User: What chemical problem does a binder face on this single-stranded DNA-binding protein from Nitrospirota? I am starting from a 63-residue minibinder.

Target sequence: MLQVADLVSHPEQYNRQVVVVVGQVADLQTATNRRGKSFYGFLLKDTNGAVKVIGKGKTLVQNGENIVVEGKFSRLRRTGRAIIYNEIQARRILSLDRFSSELIG

Starting binder: MSDYERQMKIFKELLKEKIESGEEVTEDVVKEIIKEAEKRAGSSFSKEQRHFAYIYADYAAGQ

Here is the predicted structure of the unmutated complex.
């Protein structure tokens, strides 16, 4: 399991690999595209950096929540609209805060 | 409402207008929408937030 700092310090090492990263949710945005498919995006932050996370579907995470993200890391991804740096395309998200709360309760 | 949420609200509205007009949403179009959203909001995206605006546009317009 990686920290955000590991990715931002050594992006070439993790490029195009599935990574498992811990951090805190910031700047959460959700939307629906013109085909009606939902997606979400946020920054995954720690004390030393941030990476972008985007995923398909709906998510229940909230700003400030501590989570683990599993997904494919791209140091650079080119689209017709931009060059995107340091992005995780999320496959799974686990909330450490809600998971811990459920185990206690 | 935070500065970022105000900026993104304006950005999403402007992006929706471009998509609905049938105009191709290129990198330059997104750059212009970002600048206009920052102007109307009276605050600037951070570097990472601006980069995320491009990701958002790619998913909203390209899917």
């Amino acid at each position: 399991m990686l920290q955000v700092a590991d990715l931002v310090s050594h992006p070439e090492q993790y490029n195009r690999q599935v990574v498992v990263v811990v951090g805190q949710v910031a700047d959460l945005q959700t939307a629906t595209n013109r085909r009606g498919k939902s997606f979400y995006g946020f920054l995954l932050k720690d004390t030393n950096g941030a990476v972008k996370v985007i995923g398909k579907g709906k998510t229940l995470v909230q700003n400030g929540e501590n989570i683990v993200v599993e997904g494919k890391f791209s140091r650079l991804r080119r689209t017709g609209r931009a060059i995107i740096y340091n992005e995780i395309q999320a496959r799974r998200i686990l909330s450490l805060d809600r998971f811990s709360s459920e185990l206690i309760g | 409402m935070s500065d970022y949420e105000r900026q993104m609200k304006i950005f999403k509205e402007l992006l929706k207008e471009k998509i609905e007009s049938g105009e191709e949403v290129t990198e330059d179009v997104v750059k212009e929408i970002i600048k206009e959203a920052e102007k109307r909001a009276g605050s600037s995206f951070s570097k990472e937030q601006r980069h995320f605006a491009y990701i958002y546009a790619d998913y909203a317009a390209g899917q």

Model: The site is a stretch of strands and loops that mixes oily and charged chemistry. The target offers nonpolar surface at Phe39, Ile54 and Ile84, alongside positive Arg34, Lys52, Arg77 and Arg81 and negative Asp27. The binder, mainly through its third helix, has to cover the former while finding partners for any polar groups it buries. All structures and binding effects here are computed, and none has been checked by experiment.

User: What happens with Tyr56 to Asp plus Ala57 to Tyr, in the binder's third helix?

Model: The pair is predicted to diminish binding, so the starting sequence remains the working design. Tyr56 lies against the target's Ala31 and Phe39, while Ala57 only grazes its Arg81. The mutant has no reliable placement. Charge on a nonpolar patch or added bulk could be responsible.

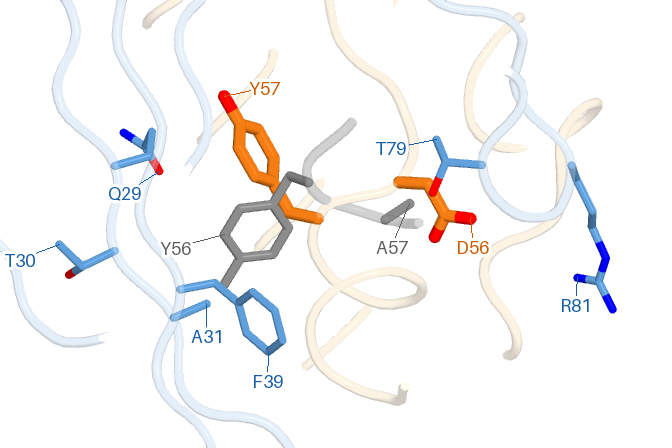
Tyr56 to Asp and Ala57 to Tyr near target Ala31, Phe39 and Arg81, with old side chains gray, new ones orange and target residues blue. The close-ups each come from a single predicted structure, whose polar contacts are dashed; a bond that most other predictions lack is treated as absent in the text.

User: And Ile55 to Phe, in the same helix?

Model: It scores below the working design and is dropped. Ile55 nestles against the target's Lys52, Ile54 and Ile84. The Phe version cannot be positioned with confidence, perhaps because a rigid ring fits that space less well than a branched chain.

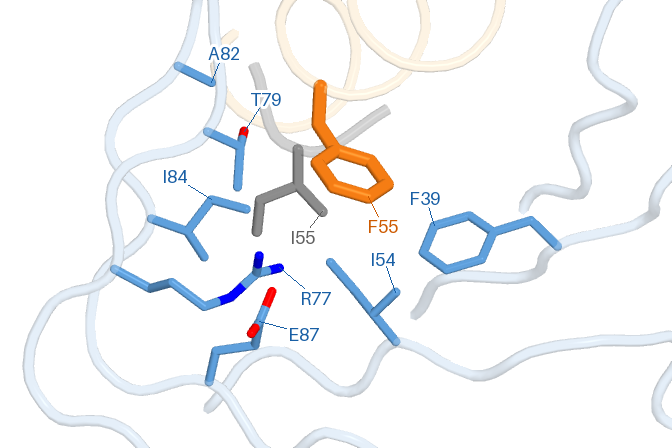
Ile55 to Phe, with target Ile54, Ile84 and Glu87.

User: What about Ile19 to Asn in the first helix, with Ala61 to Leu in the third?

Model: Together they are expected to enhance affinity, and both enter the working design. Asn19 hydrogen-bonds to the target's Arg34, which Ile19 simply touches. Leu61 keeps a backbone hydrogen bond to Arg34, loses the one to the target's Arg81, and leans on both arginines. The binder's Ala60 also gains a backbone bond to Arg34. Firmer anchoring of that loop may explain the gain, though neither mutation can take individual credit.

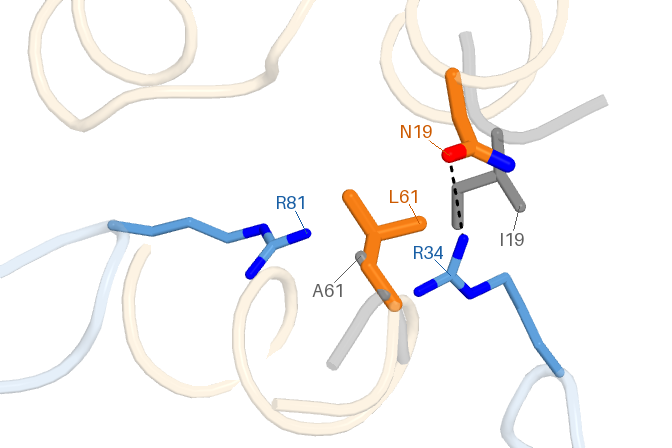
Ile19 to Asn and Ala61 to Leu, with target Arg34 and Arg81.

User: How does Tyr59 to Trp fare, in the third helix?

Model: Predicted binding is essentially unchanged, and Tyr59 stays. Tyr covers the target's Phe39 and Ile54, and the larger Trp also reaches its Ala31, Tyr40 and Gly41. However, the binder's Asn19 loses its bond to the target's Arg34, so losses elsewhere may offset the wider coverage.

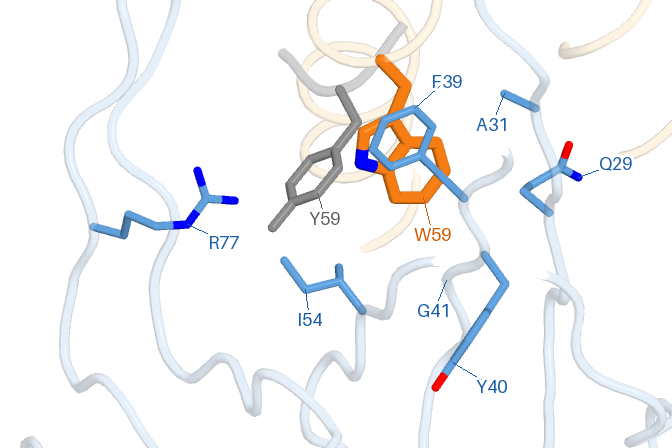
Tyr59 to Trp, with target Ala31, Phe39, Tyr40, Gly41 and Ile54.

User: And Tyr56 to Phe?

Model: This is predicted to boost binding greatly and is carried forward. Both rings rest against the target's Ala31 and Phe39, so removing the hydroxyl probably avoids burying a polar group without a partner. The binder also gains hydrogen bonds from Asp58 to the target's Thr79 and from Tyr59 to its Arg77.

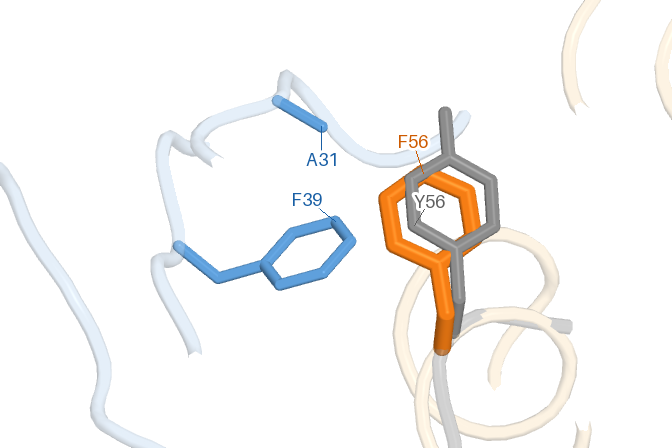
Tyr56 to Phe, with target Ala31 and Phe39.

User: What does Ala57 to Tyr do alone?

Model: It scores far below the working design, which keeps Ala57. Alanine hardly reaches the target's Arg81, and Tyr leaves the binding mode uncertain. That faint contact explains little, though a large ring may crowd the interface or the binder's own helices.

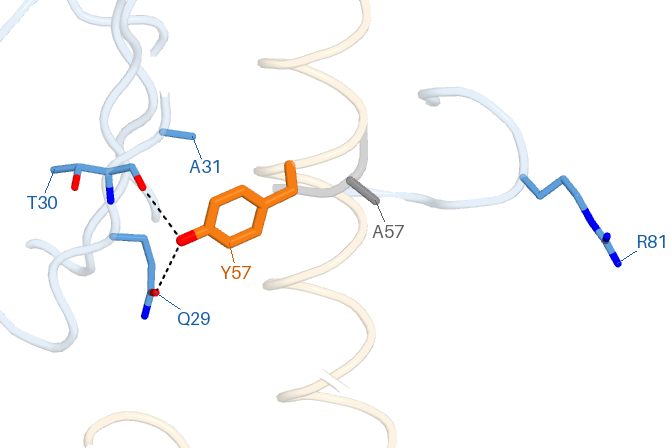
Ala57 to Tyr, with target Gln29, Thr30, Ala31 and Arg81.

User: What about Ile55 to Phe, now that Phe56 is present?

Model: Affinity is expected to fall sharply, so Ile55 stays. The ring keeps Ile's contacts with the target's Lys52, Ile54 and Ile84 and adds its Glu87. But the binder's Glu48 swaps its salt bridge from the target's Lys52 to Lys45, and the binder's Gln49 loses its hydrogen bond to the target's Asp27. The bulk seems to displace neighboring interactions.

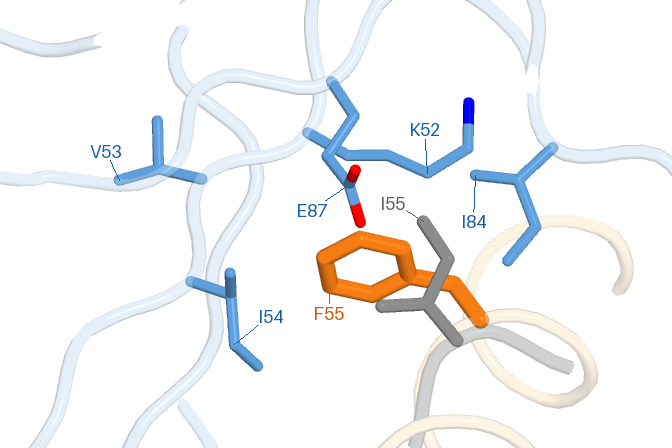
Ile55 to Phe, with target Lys52, Ile54, Ile84 and Glu87.

User: How about Tyr4 to Phe in the first helix, with His51 to Asn in the third?

Model: This design scores above the working design and replaces it. Phe4 touches the target's Asp27 and Gln29 just as Tyr does. In the preceding model, His51 only rests against the target's Lys52 and Tyr85. Asn51 does that and also hydrogen-bonds to Lys52 and to the target backbone at Ile83 and Tyr85, although the binder's Tyr59 loses its bond to the target's Arg77. A compact amide plausibly suits that strand edge, but the two mutations are not separated.

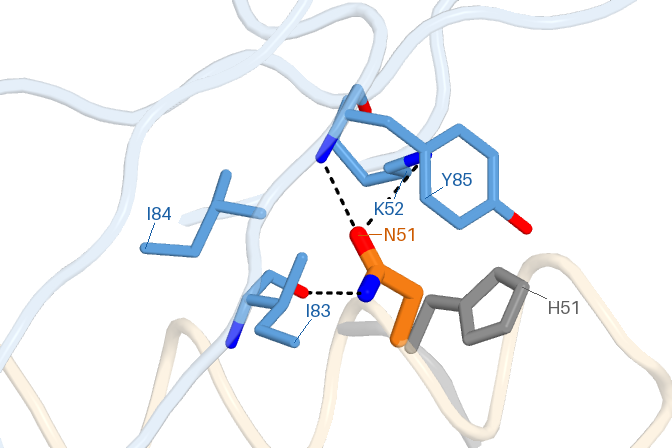
His51 to Asn, with target Lys52, Ile83, Ile84 and Tyr85.

User: And Glu48 to Asp, in the third helix?

Model: The two versions score about level, and Glu48 is retained. Either acid touches the target's Leu43 and forms a salt bridge with its Lys52. The shorter Asp gives up contact with the target's Tyr85, while the binder's Lys47 gains a backbone bond there. Charge may matter more than reach.

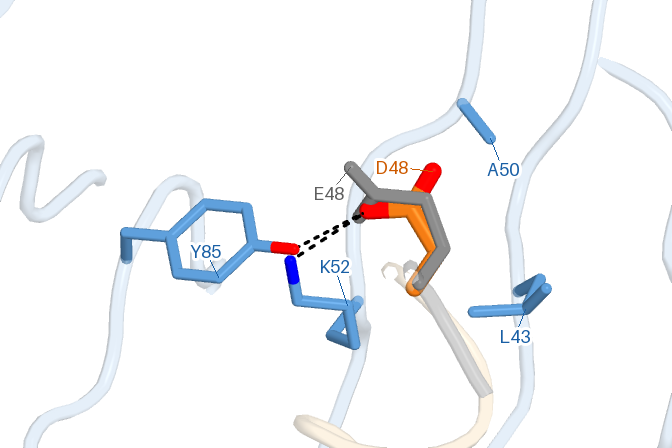
Glu48 to Asp, with target Leu43, Lys52 and Tyr85.

User: What follows from Phe4 to Leu with Ile55 to Arg?

Model: A large loss of binding is predicted, and neither is kept. Phe4 sits by the target's Asp27 and Gln29, and Ile55 by its Lys52, Ile54 and Ile84, but the mutant finds no dependable orientation. Arg would bring positive charge onto nonpolar surface beside a lysine, a plausible cause, although Leu4 may contribute.

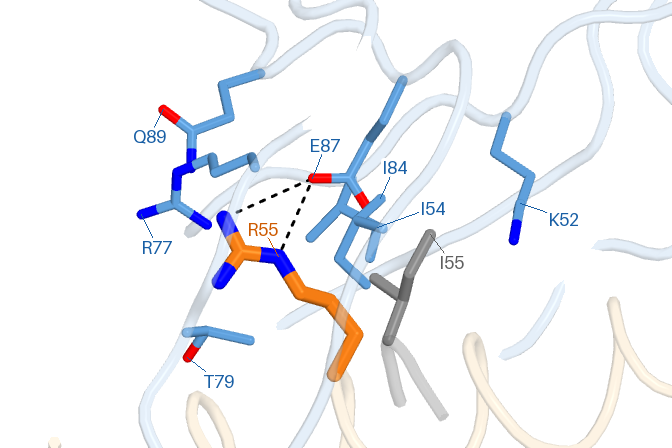
Ile55 to Arg, with target Lys52, Ile54, Arg77 and Ile84.

User: And Lys12 to Leu in the first helix, plus Lys47 to His in the third?

Model: These are expected to reduce affinity substantially and are discarded. Lys12 hydrogen-bonds to the target's Gln29 and Thr30 backbone, whereas Leu has no side-chain donor and just brushes its Ala31. His47 also nearly loses Lys47's contact with the target's Tyr85. Either loss could matter.

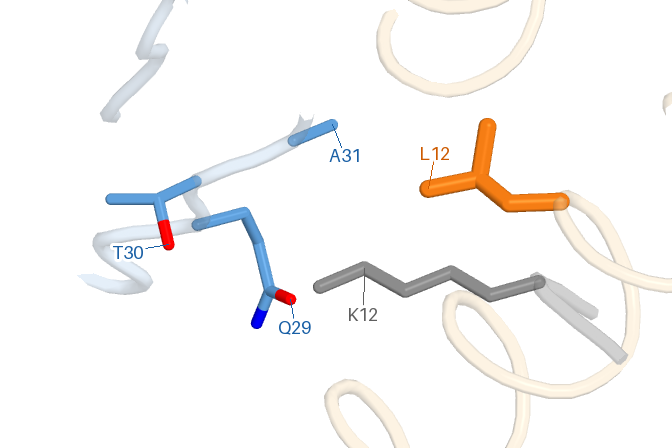
Lys12 to Leu, with target Gln29, Thr30 and Ala31.

User: What if Phe56 goes back to Tyr?

Model: The reversal scores far below the working design, so Phe56 remains. Phe now contacts the target's Gln29, Ala31 and Phe39, while the Tyr version yields no trustworthy complex. This supports the inference that a hydroxyl is costly here.

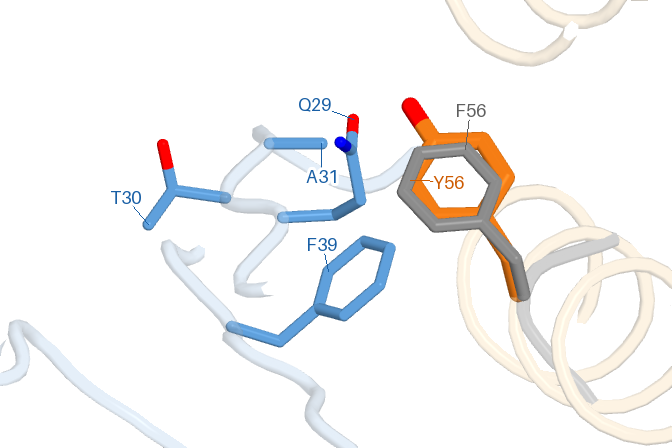
Phe56 to Tyr laid onto the earlier design's pose, with target Gln29, Ala31 and Phe39.

User: How does Asp58 to His do, in the third helix?

Model: It is predicted to diminish binding markedly and is not adopted. Asp58 hydrogen-bonds to the target's Thr79 and forms a salt bridge with its Arg81. His still touches Thr79 but makes neither bond. Negative charge seems valuable in this arginine-rich corner, even though the binder's Tyr59 picks up new hydrogen bonds in the mutant.

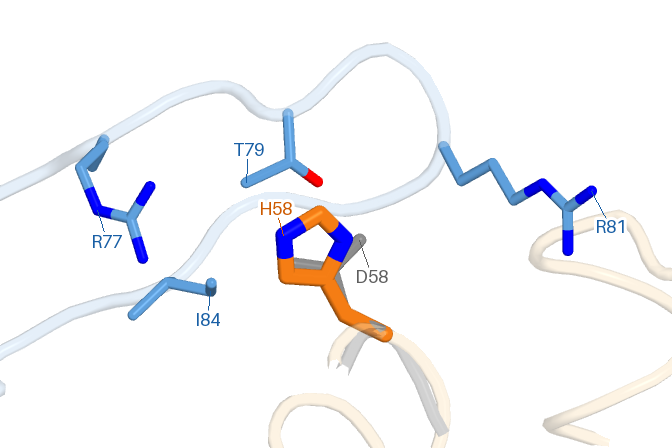
Asp58 to His, with target Arg77, Thr79 and Arg81.

User: What about Ala60 to Pro with Leu61 to Lys, at the end of that helix?

Model: The pair scores far below the working design and is set aside. Ala60 and Leu61 both hold the target's Arg34 through backbone hydrogen bonds. Pro60 merely skims Arg34, and Lys61 skims the target's Gly80. Proline lacks a backbone NH and can distort a helix, while lysine may be repelled by the arginines, so either could release the loop.

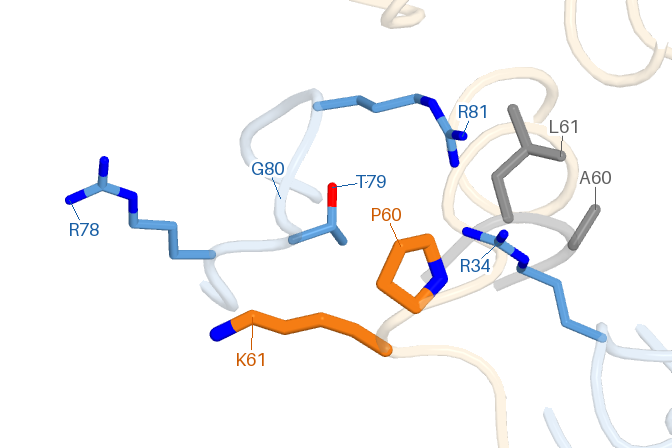
Ala60 to Pro and Leu61 to Lys, with the old binder laid onto the new pose near target Arg34, Gly80 and Arg81.

User: And Asn51 to Tyr with Leu61 to Phe?

Model: Expected affinity drops steeply, and the working design stands. Asn51 bonds to the target's Lys52 and strand backbone, and Leu61 holds its Arg34. No convincing arrangement emerges for the mutant. Tyr may be too large to reproduce the amide's bonds, but its effect cannot be told from that of Phe61.

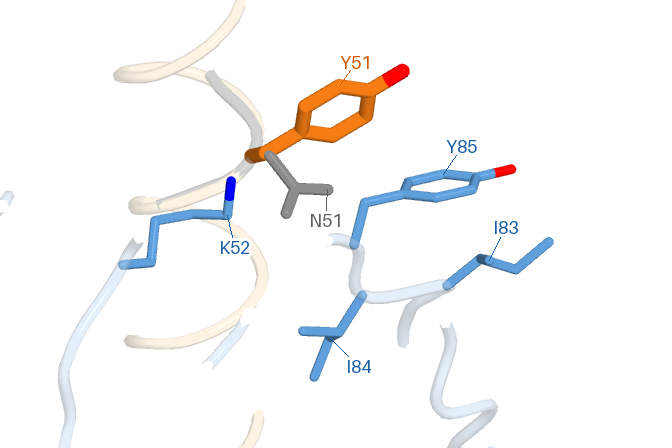
Asn51 to Tyr, with target Lys52, Ile83, Ile84 and Tyr85.

User: What about Met8 to Leu in the first helix, with Ser43 to Thr in a loop?

Model: They are predicted to diminish binding and are left out. Both Met8 and Leu8 touch the target's Gln29, and neither Ser43 nor Thr43 has a lasting target contact. The binder's Phe56 loses touch with Gln29, but the contacts offer no clear explanation.

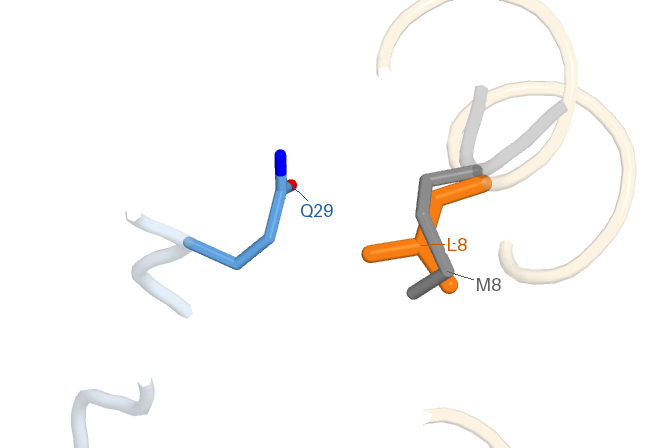
Met8 to Leu, with target Gln29.

User: And Glu48 to Ala with Ile55 to Pro?

Model: This combination is expected to reduce affinity severely, so both are dropped. Its position on the target is unresolved. Ala cannot make Glu48's salt bridge to the target's Lys52, and Pro may kink the helix where Ile55 meets the target's Ile54 and Ile84. Both could contribute.

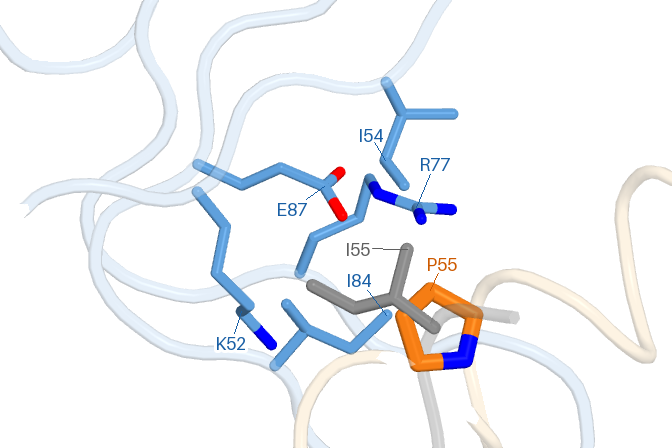
Ile55 to Pro, with target Lys52, Ile54 and Ile84.

User: How does Gln49 to Glu fare, in the third helix?

Model: It scores far below the working design, and Gln49 stays. Gln hydrogen-bonds to the target's Asp27. Glu has nearly the same shape but puts a negative charge next to that acid, probably turning attraction into repulsion.

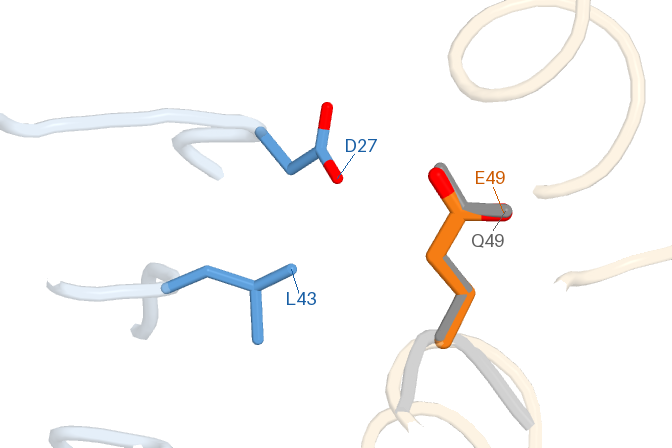
Gln49 to Glu, with target Asp27 and Leu43.

User: And Val25 to Gln, in the loop after the first helix?

Model: Binding is predicted to diminish, so Val25 is kept. Both residues bond to the target's Arg81 through their backbone, and the new side chain adds no contact. The binder's Asp58 loses its bond to the target's Thr79, hinting at an indirect effect.

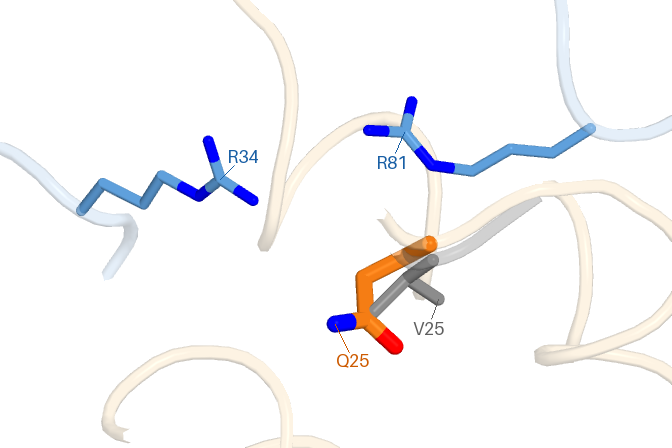
Val25 to Gln, with target Arg34 and Arg81.

User: Which design comes out best overall, and what does this target want?

Model: The best carries Tyr4 to Phe, Ile19 to Asn, His51 to Asn, Tyr56 to Phe and Ala61 to Leu. It scores far above the start, with a confidently predicted interface, although Asn19 no longer shows a steady target contact.

Final binder: MSDFERQMKIFKELLKEKNESGEEVTEDVVKEIIKEAEKRAGSSFSKEQRNFAYIFADYALGQ

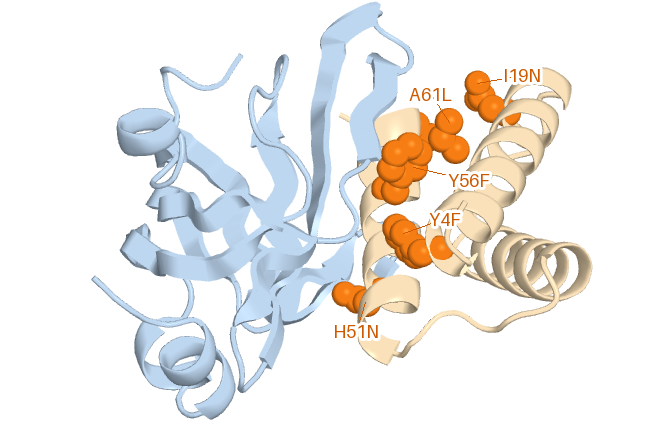
The final complex, with the target pale blue, the binder pale orange and side chains that differ from the start as orange spheres.

The predictions favor a nonpolar center on the binder's third helix: branched Ile55 against the target's Ile54 and Ile84, hydroxyl-free Phe56 over its Ala31 and Phe39, and Tyr or Trp at binder position 59.

Around that center, they favor matched polar partners. The binder does best with an acid at 48 for the target's Lys52, neutral Gln49 for its Asp27, and Asp58 for its Thr79 and Arg81. With less certainty, since the evidence comes from paired mutations, they favor the binder's Asn51 at the strand edge, Lys12 by the target's Gln29, and Ala60 and Leu61 holding the target's Arg34 through their backbone.

In the binder, the predictions argue against large rings at 55 or 57, a hydroxyl on the ring at 56, negative charge at 49, loss of the acid at 58 and, more tentatively, proline in the third helix or charge in the nonpolar center.